Side-chain changes in a minibinder against a Nocardiopsis secreted protein

The target is a secreted protein/lipoprotein from Nocardiopsis, possibly a single domain of it.

Target sequence: MLLLCVTGCSIAAPEAEEATDTEPSASPAGEEEDALAAYTGMWDAVVAASHGDEEASRALDDHAVGSARELMRTALAEAAAGGETEGEPALDPTIDVEGPERAVVDDCVDDSDWGTGGTKGTAGARRVDATLIHDGLAWRVSELRIWEAGSC

Starting binder sequence: QLVDLEKANIFRGFFGNEGILQMPDGKLLAFFKDGNVSFYPAKDYSEEELIEIILLMAEAIVKKYPEFEKALEKLKDKKVIKELIKKSQ

Modelled complex:
């Protein structure tokens, strides 16, 4: 009958040795910067992967989910059959954080120097629309629409 | 219609990809290269549905980009389409 008294966890709770400060941060400017970093991080991961960096595919997963991730993963797989890609896109994004878990990006992307061999694209930047979500840990690009070159 | 192709993103020249179609619901991607097409369907479509979608896609692409008409000519043949679907599974 007294055996219940010795299940012990209640008799000595040691003091937790705590890290002293947790960073509190939810400023609107901080959210804009974090969301934009996820957007540019997605492009950086795709560019690195297009150059042959296989570990960059994991970085893509950190920055993209849903249909945005599927578009980029598939585009990388299809491009790999044509040899190594060179160059990089030039971004010009604007961001609007619509709420604590949602942001939209409107970008004008010049990717004319990004590609394989002599088939690098026609001059002219293209419009890119992105939707980002926050999953409680990080911002990620969830949707992506890419328009024709010359659309911006 | 089975799909609303007016809402699809169709674009060209994306870092070594000749042409790309993305459906807004995320259920189908198509990639065009060297007169060939690769499909990345969700498993929600039957073979008959995919045949119809591919025919509609080929028509929509040629309408927007007439320079692909010769490359996509073989997609008028249902037997060719069936082989592409089989390869995409």
């Amino acid at each position: 009958m007294l055996l219940l008294c010795v299940t012990g966890c209640s008799i000595a709770a040691p003091e937790a040795e705590e890290a002293t400060d947790t960073e509190p941060s939810a400023s609107p400017a901080g959210e804009e910067e974090d969301a934009l970093a996820a957007y540019t991080g997605m492009w950086d991961a795709v560019v690195a992967a297009s150059h042959g960096d296989e570990e960059a595919s994991r970085a893509l997963d950190d920055h993209a989910v849903g249909s945005a991730r599927e578009l980029m993963r598939t585009a990388l797989a299809e491009a790999a059959a044509g040899g190594e890609t060179e160059g990089e896109p030039a971004l010009d994004p604007t961001i609007d954080v619509e709420g604590p878990e949602r942001a939209v990006v409107d970008d004008c992307v010049d990717d004319s120097d990004w590609g394989t061999g002599g088939t690098k694209g026609t001059a002219g930047a293209r419009r890119v629309d992105a939707t980002l979500i926050h999953d409680g840990l990080a911002w990620r690009v969830s949707e992506l629409r890419i328009w024709e070159a010359g659309s911006c | 219609q089975l799909v609303d192709l007016e809402k699809a993103n169709i674009f060209r020249g994306f870092f070594g990809n000749e042409g790309i179609l993305q459906m807004p619901d995320g259920k189908l991607l198509a990639f065009f290269k060297d007169g060939n097409v690769s499909f990345y369907p969700a498993k929600d479509y039957s073979e008959e549905e995919l045949i119809e979608i591919i025919l509609l896609m080929a028509e929509a692409i040629v309408k927007k980009y007439p320079e692909f008409e010769k490359a996509l000519e073989k997609l008028k043949d249902k037997k060719v389409i069936k082989e592409l679907i089989k390869k995409s599974q």

All structures and binding effects described here come from computational prediction, and none from laboratory measurement.

The first candidate, R12K with F31G, shows a large predicted loss in affinity against the starting design. Binder Lys12 keeps a backbone hydrogen bond to the target's Arg126 but loses arginine's contacts with Glu148, including a salt bridge. Binder Phe31 lies against the target helix at Thr74, Ala75 and Glu78, whereas glycine, with no side chain, only grazes Glu78. Either loss could be responsible.

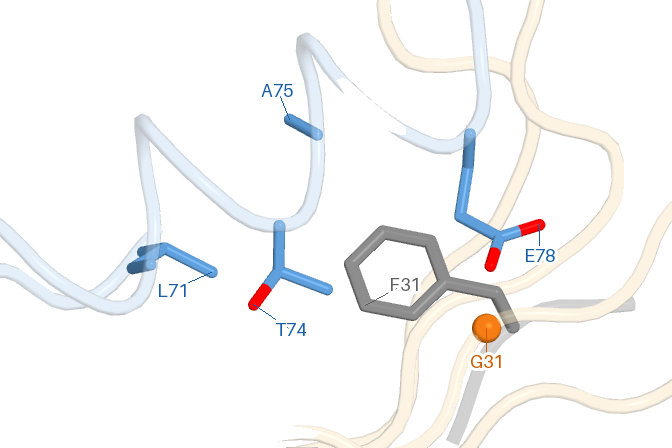
F31G near target Thr74, Ala75 and Glu78, with the old side chain in gray, the new residue in orange and target residues in blue. These views use one predicted model apiece and draw its polar contacts as dashes; a bond that most other predictions lack is treated as absent in the text.

D25E and L28F, placed in the starting design, shift predicted binding favorably. Neither original residue holds a steady contact, nor does Phe28, but Glu25 gains a backbone hydrogen bond to target Glu143. Binder Lys7 and Asn9 also gain contacts along target Arg145 to Trp147, suggesting a closer fit to that strand. This candidate becomes the current lead.

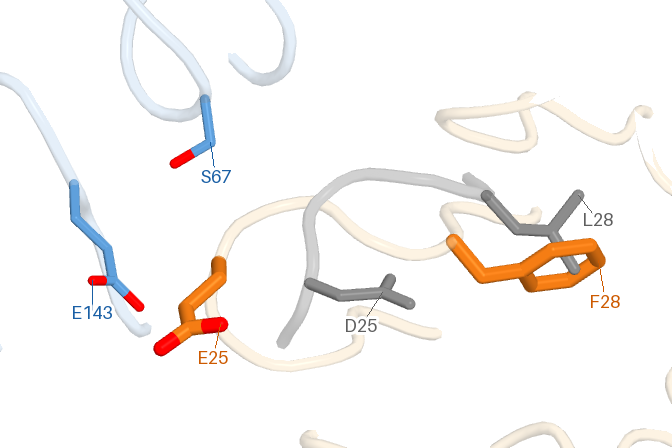
D25E and L28F with target Ser67 and Glu143.

The model indicates that N9L with F14D greatly weakens the interface, and it finds no reliable binding arrangement. In the lead, binder Asn9 hydrogen-bonds to target Arg145 and the Ile146 backbone, which a leucine side chain cannot do. Binder Phe14 rests among target Trp43, Met72, Ala75, Trp114 and Ile146, nonpolar surroundings that would probably accommodate a charged aspartate poorly.

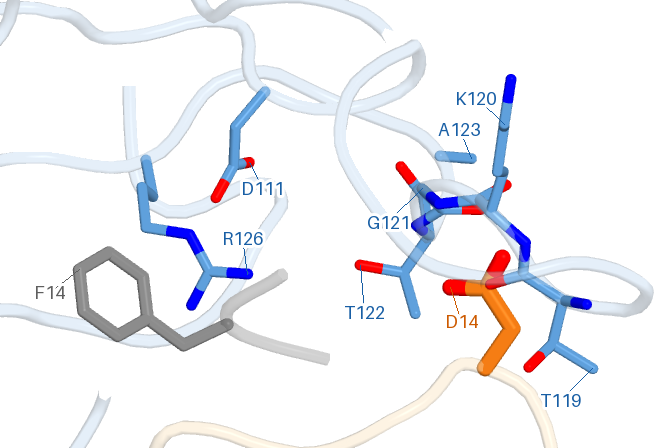
F14D, laid onto the earlier design's pose, near target Asp111, Thr119 and Arg126.

With F11W and E25V on the binder, predicted affinity falls far below that of the current lead. The complex cannot be placed with confidence, so the new contacts are unknown. Binder Phe11 sits against target Ile146, Trp147 and Glu148, where tryptophan may be too bulky, and valine may disturb the loop that bonds to target Glu143.

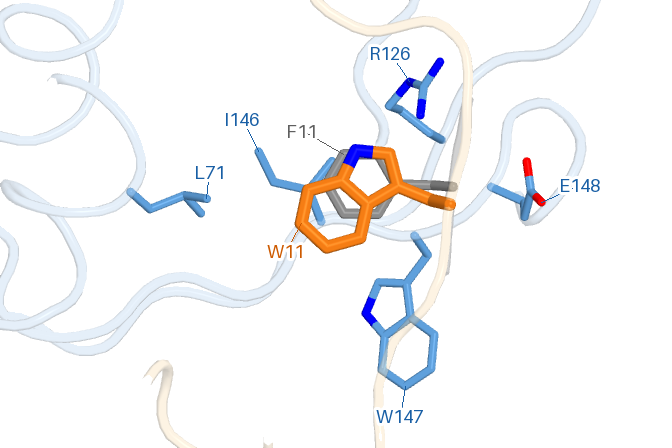
F11W with target Ile146, Trp147 and Glu148.

Were the binder to take on D34N and L56E, the expected result would be improved binding. Neither loop position 34 nor helix position 56 touches the target steadily, before or after, so the contacts do not explain the gain. Both changes are carried forward.

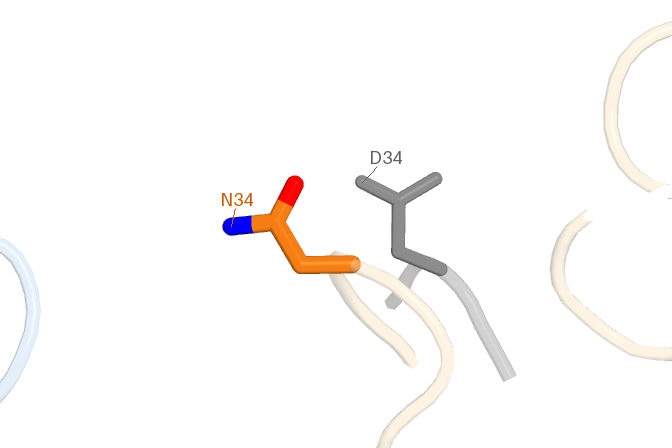
D34N, with no target residue close enough to be drawn.

The candidate bearing N9D and S38H shows a predicted loss in affinity. Binder Asp9 forms a salt bridge with target Arg145 but gives up asparagine's bond to the Ile146 backbone and its packing on Ile146 and Trp147. Binder His38 contacts target Thr74, where serine bonded to Glu78. Aspartate lacks the amide donor, and the added charge apparently does not make up for what the pair loses.

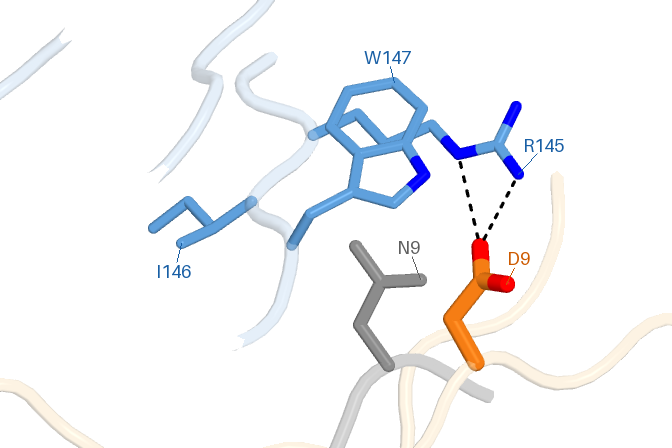
N9D with target Arg145, Ile146 and Trp147.

A8F, F15M and F31V, introduced into the current lead, shift predicted binding very unfavorably. Binder Phe8 merely brushes target Arg145, which alanine did not contact. In the binder's loop, Met15 retains part of the phenylalanine site but loses target Ser50, Ala79 and Thr85, while Val31 keeps only Glu78. Removing two broad rings plausibly leaves the target's helices less well covered.

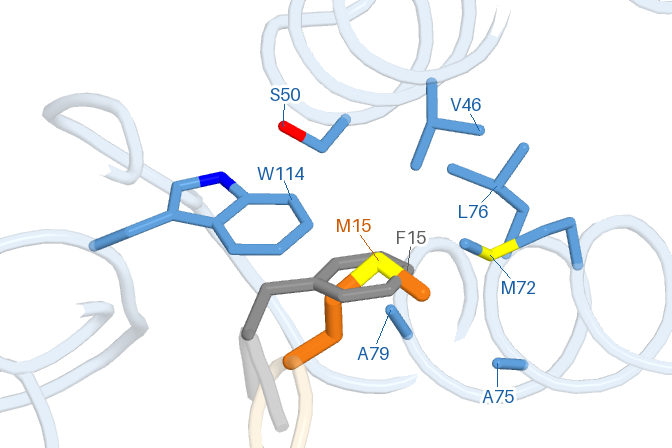
F15M with target Val46, Ser50, Ala75, Leu76, Ala79 and Trp114.

According to the model, N17F, L29F and Y40K together weaken the interface severely. Binder Phe17 replaces a hydrogen bond to the target's Ala75 backbone with packing, and Phe29 adds target Ser67 to leucine's contact with Leu71. Binder Lys40 loses tyrosine's hydrogen bond to target Glu78 and scarcely reaches the helix. Binder Asn9 also loses contacts, so the extra packing seems a poor exchange.

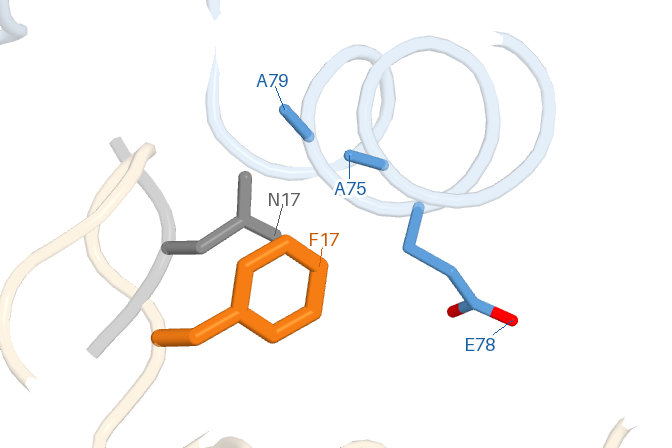
N17F with target Ala75, Glu78 and Ala79.

With F14Y, F15L and E25K, computed affinity drops sharply relative to the lead. Binder Tyr14 and Lys25 preserve their predecessors' contacts, but the smaller Leu15 no longer reaches target Val46, Ser50 or Thr85. An underfilled site is a likely cause, although the added hydroxyl and the reversed charge near target Glu143 may also contribute.

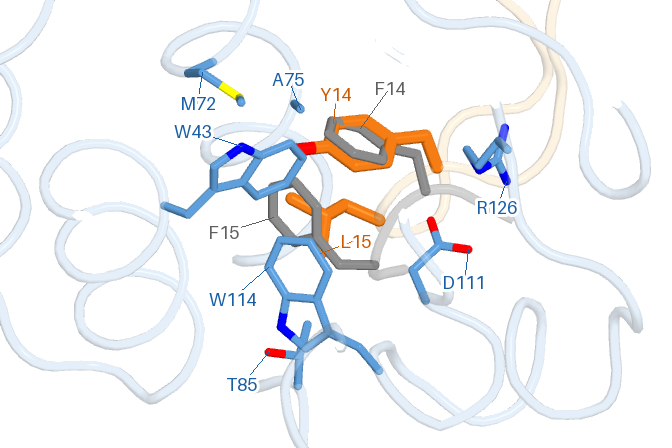
F14Y and F15L with target Trp43, Met72, Ala75, Thr85 and Trp114.

Adopting F15H, N17H and E25N would bring a large predicted loss of binding. Binder His15 keeps only target Ala79, Thr85 and Trp114, suggesting that a smaller, polar ring suits this site poorly. Binder His17 touches target Ala75 without asparagine's hydrogen bond, and Asn25 loses the backbone bond to target Glu143.

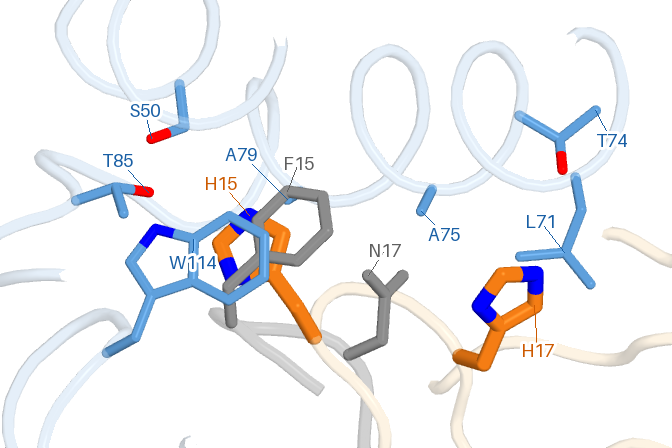
F15H and N17H with target Ala75, Ala79, Thr85 and Trp114.

The candidate combining F31M and K33Q shows a steep predicted decline in affinity. Binder Met31 meets the same target residues as phenylalanine, and Gln33, like lysine, makes only glancing contact around target Glu78 and Gly82. These local contacts explain little, although elsewhere binder Asn9 leaves target Ile146 and binder Lys64 loses a salt bridge to target Glu148.

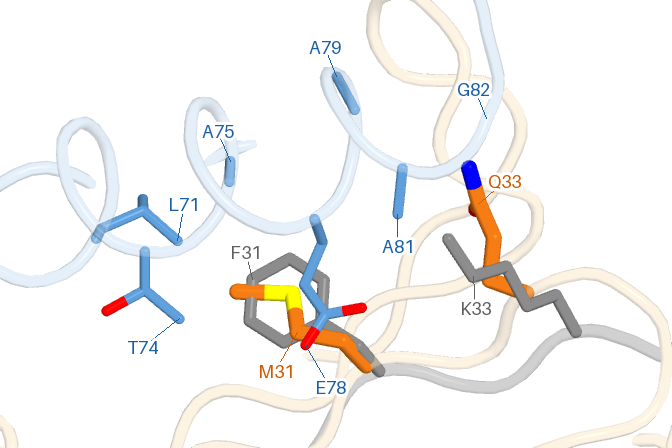
F31M and K33Q with target Thr74, Ala75, Glu78, Ala79 and Gly82.

K33P and Y40M, placed in the current lead, move predicted binding unfavorably. Binder Pro33 loses lysine's faint contacts. Binder Met40 lies against target Ser67 and Glu70, whereas tyrosine packs on Thr74 and hydrogen-bonds to Glu78. The missing hydroxyl may matter, as may proline's constraint on the loop.

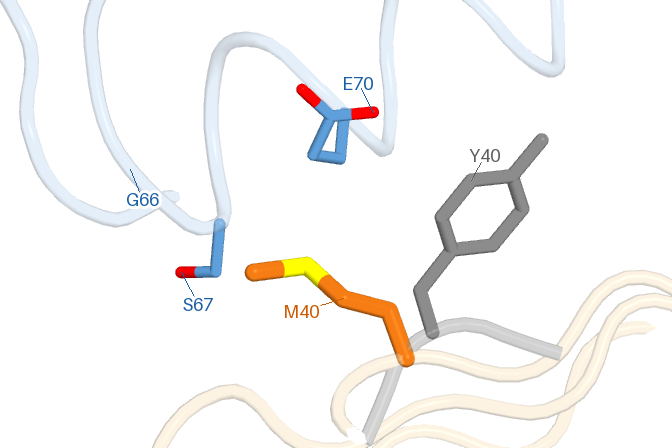
Y40M with target Gly66, Ser67 and Glu70, the old binder laid onto the new pose.

The model finds that F31V with Y40D greatly weakens the interface. Binder Val31 has no steady contact, and Asp40 only skims target Ser67, so both aromatic contacts with target Thr74 disappear. The shorter side chains probably cannot span the gap, and aspartate brings negative charge toward a helix bearing Glu70 and Glu78.

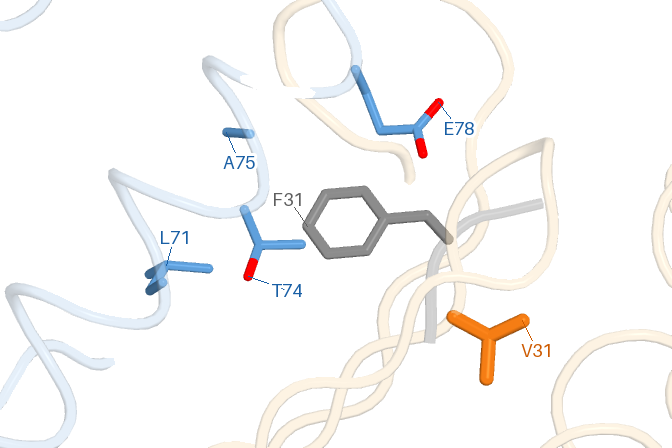
F31V with target Leu71, Thr74, Ala75 and Glu78.

With R12Y and L29I on the binder, predicted affinity is much lower than the lead's. Binder Tyr12 preserves the backbone bond to target Arg126, while Ile29 loses leucine's contact with target Leu71. That loss and the removal of a positive charge near target Glu148 are possible causes, though Arg12 has no steady salt bridge in this lead.

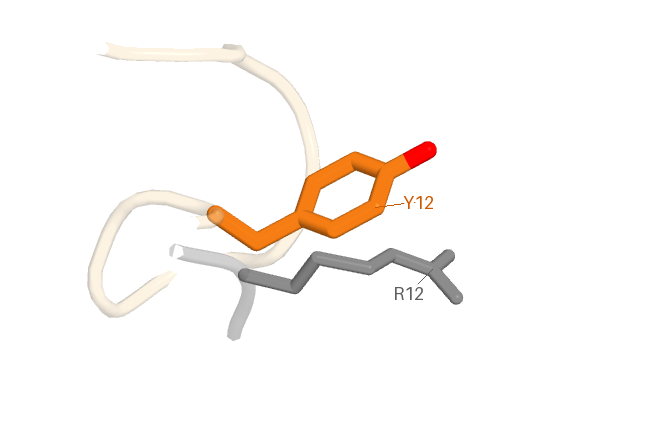
R12Y, with no target residue close enough to be drawn.

Were the binder to acquire F11Y, E18S and N34D, the model would expect better binding. Binder Tyr11 keeps phenylalanine's packing on target Ile146, Trp147 and Glu148, and position 34, restored to aspartate, remains out of contact. Where Glu18 has no steady partner, Ser18 makes backbone and side-chain hydrogen bonds to target Glu78. Replacing a like charge with a small donor is a plausible benefit, though it is not tested alone. This candidate becomes the current lead.

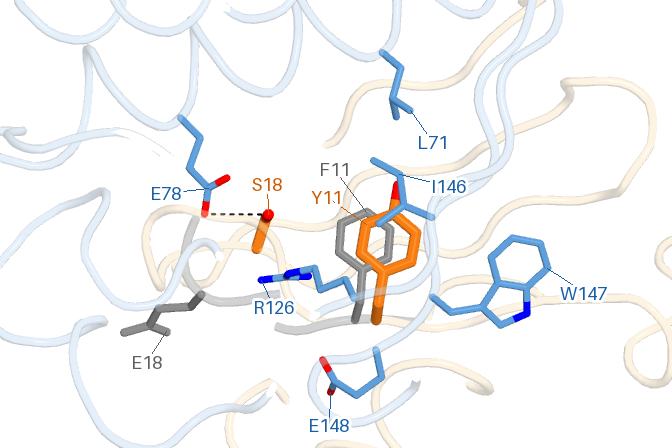
F11Y and E18S with target Glu78, Ile146, Trp147 and Glu148.

The candidate with Q22D and P24D shows a large predicted loss in affinity. Both aspartates form salt bridges with target Arg145, on which binder Pro24 previously packs. However, binder Gln22's hydrogen bonds to the target backbone at Leu144 and Ile146 vanish, as does binder Lys7's backbone bond to Arg145. Charge pairing again seems unable to replace bonds along this strand.

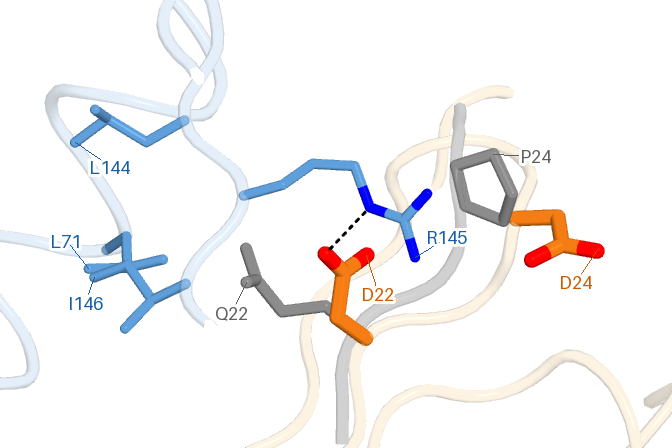
Q22D and P24D with target Leu144, Arg145 and Ile146.

The best design overall carries F11Y, E18S, D25E, L28F and L56E. It has a confidently modelled interface and is predicted to bind far better than the starting design.

Final binder sequence: QLVDLEKANIYRGFFGNSGILQMPEGKFLAFFKDGNVSFYPAKDYSEEELIEIILEMAEAIVKKYPEFEKALEKLKDKKVIKELIKKSQ

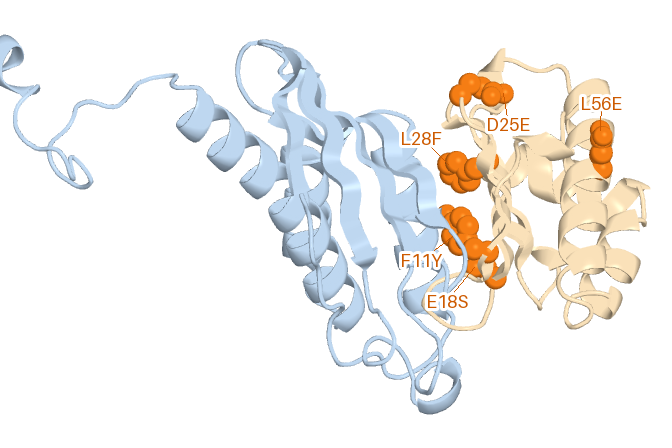
The final complex, with the target in pale blue, the binder in pale orange and side chains that differ from the start as orange spheres.

Since no change is tested alone, the preferences at individual positions are inferences. The predictions favor phenylalanine at binder positions 14 and 15, covering the largely nonpolar surface around target Trp43, Ala75, Ala79 and Trp114. Along the target's strand from Leu144 to Trp147, they favor neutral amides at binder positions 9 and 22 and a ring no larger than tyrosine at 11. Binder Arg12 and Gly13 anchor the backbone to target Arg126, and Arg12 and Tyr65 engage target Glu148.

On the target helix from Ser67 to Glu78, the predictions favor a small hydrogen-bond donor at binder position 18 and aromatic side chains at 28, 32 and 40. They also favor retaining binder Phe31, since every candidate replacing it fares far worse, even though it has no steady contact in the final model. They disfavor smaller or charged substitutes for the interface aromatics, acidic residues facing this helix, and aspartates that reach target Arg145 at the expense of hydrogen bonds to the target's backbone.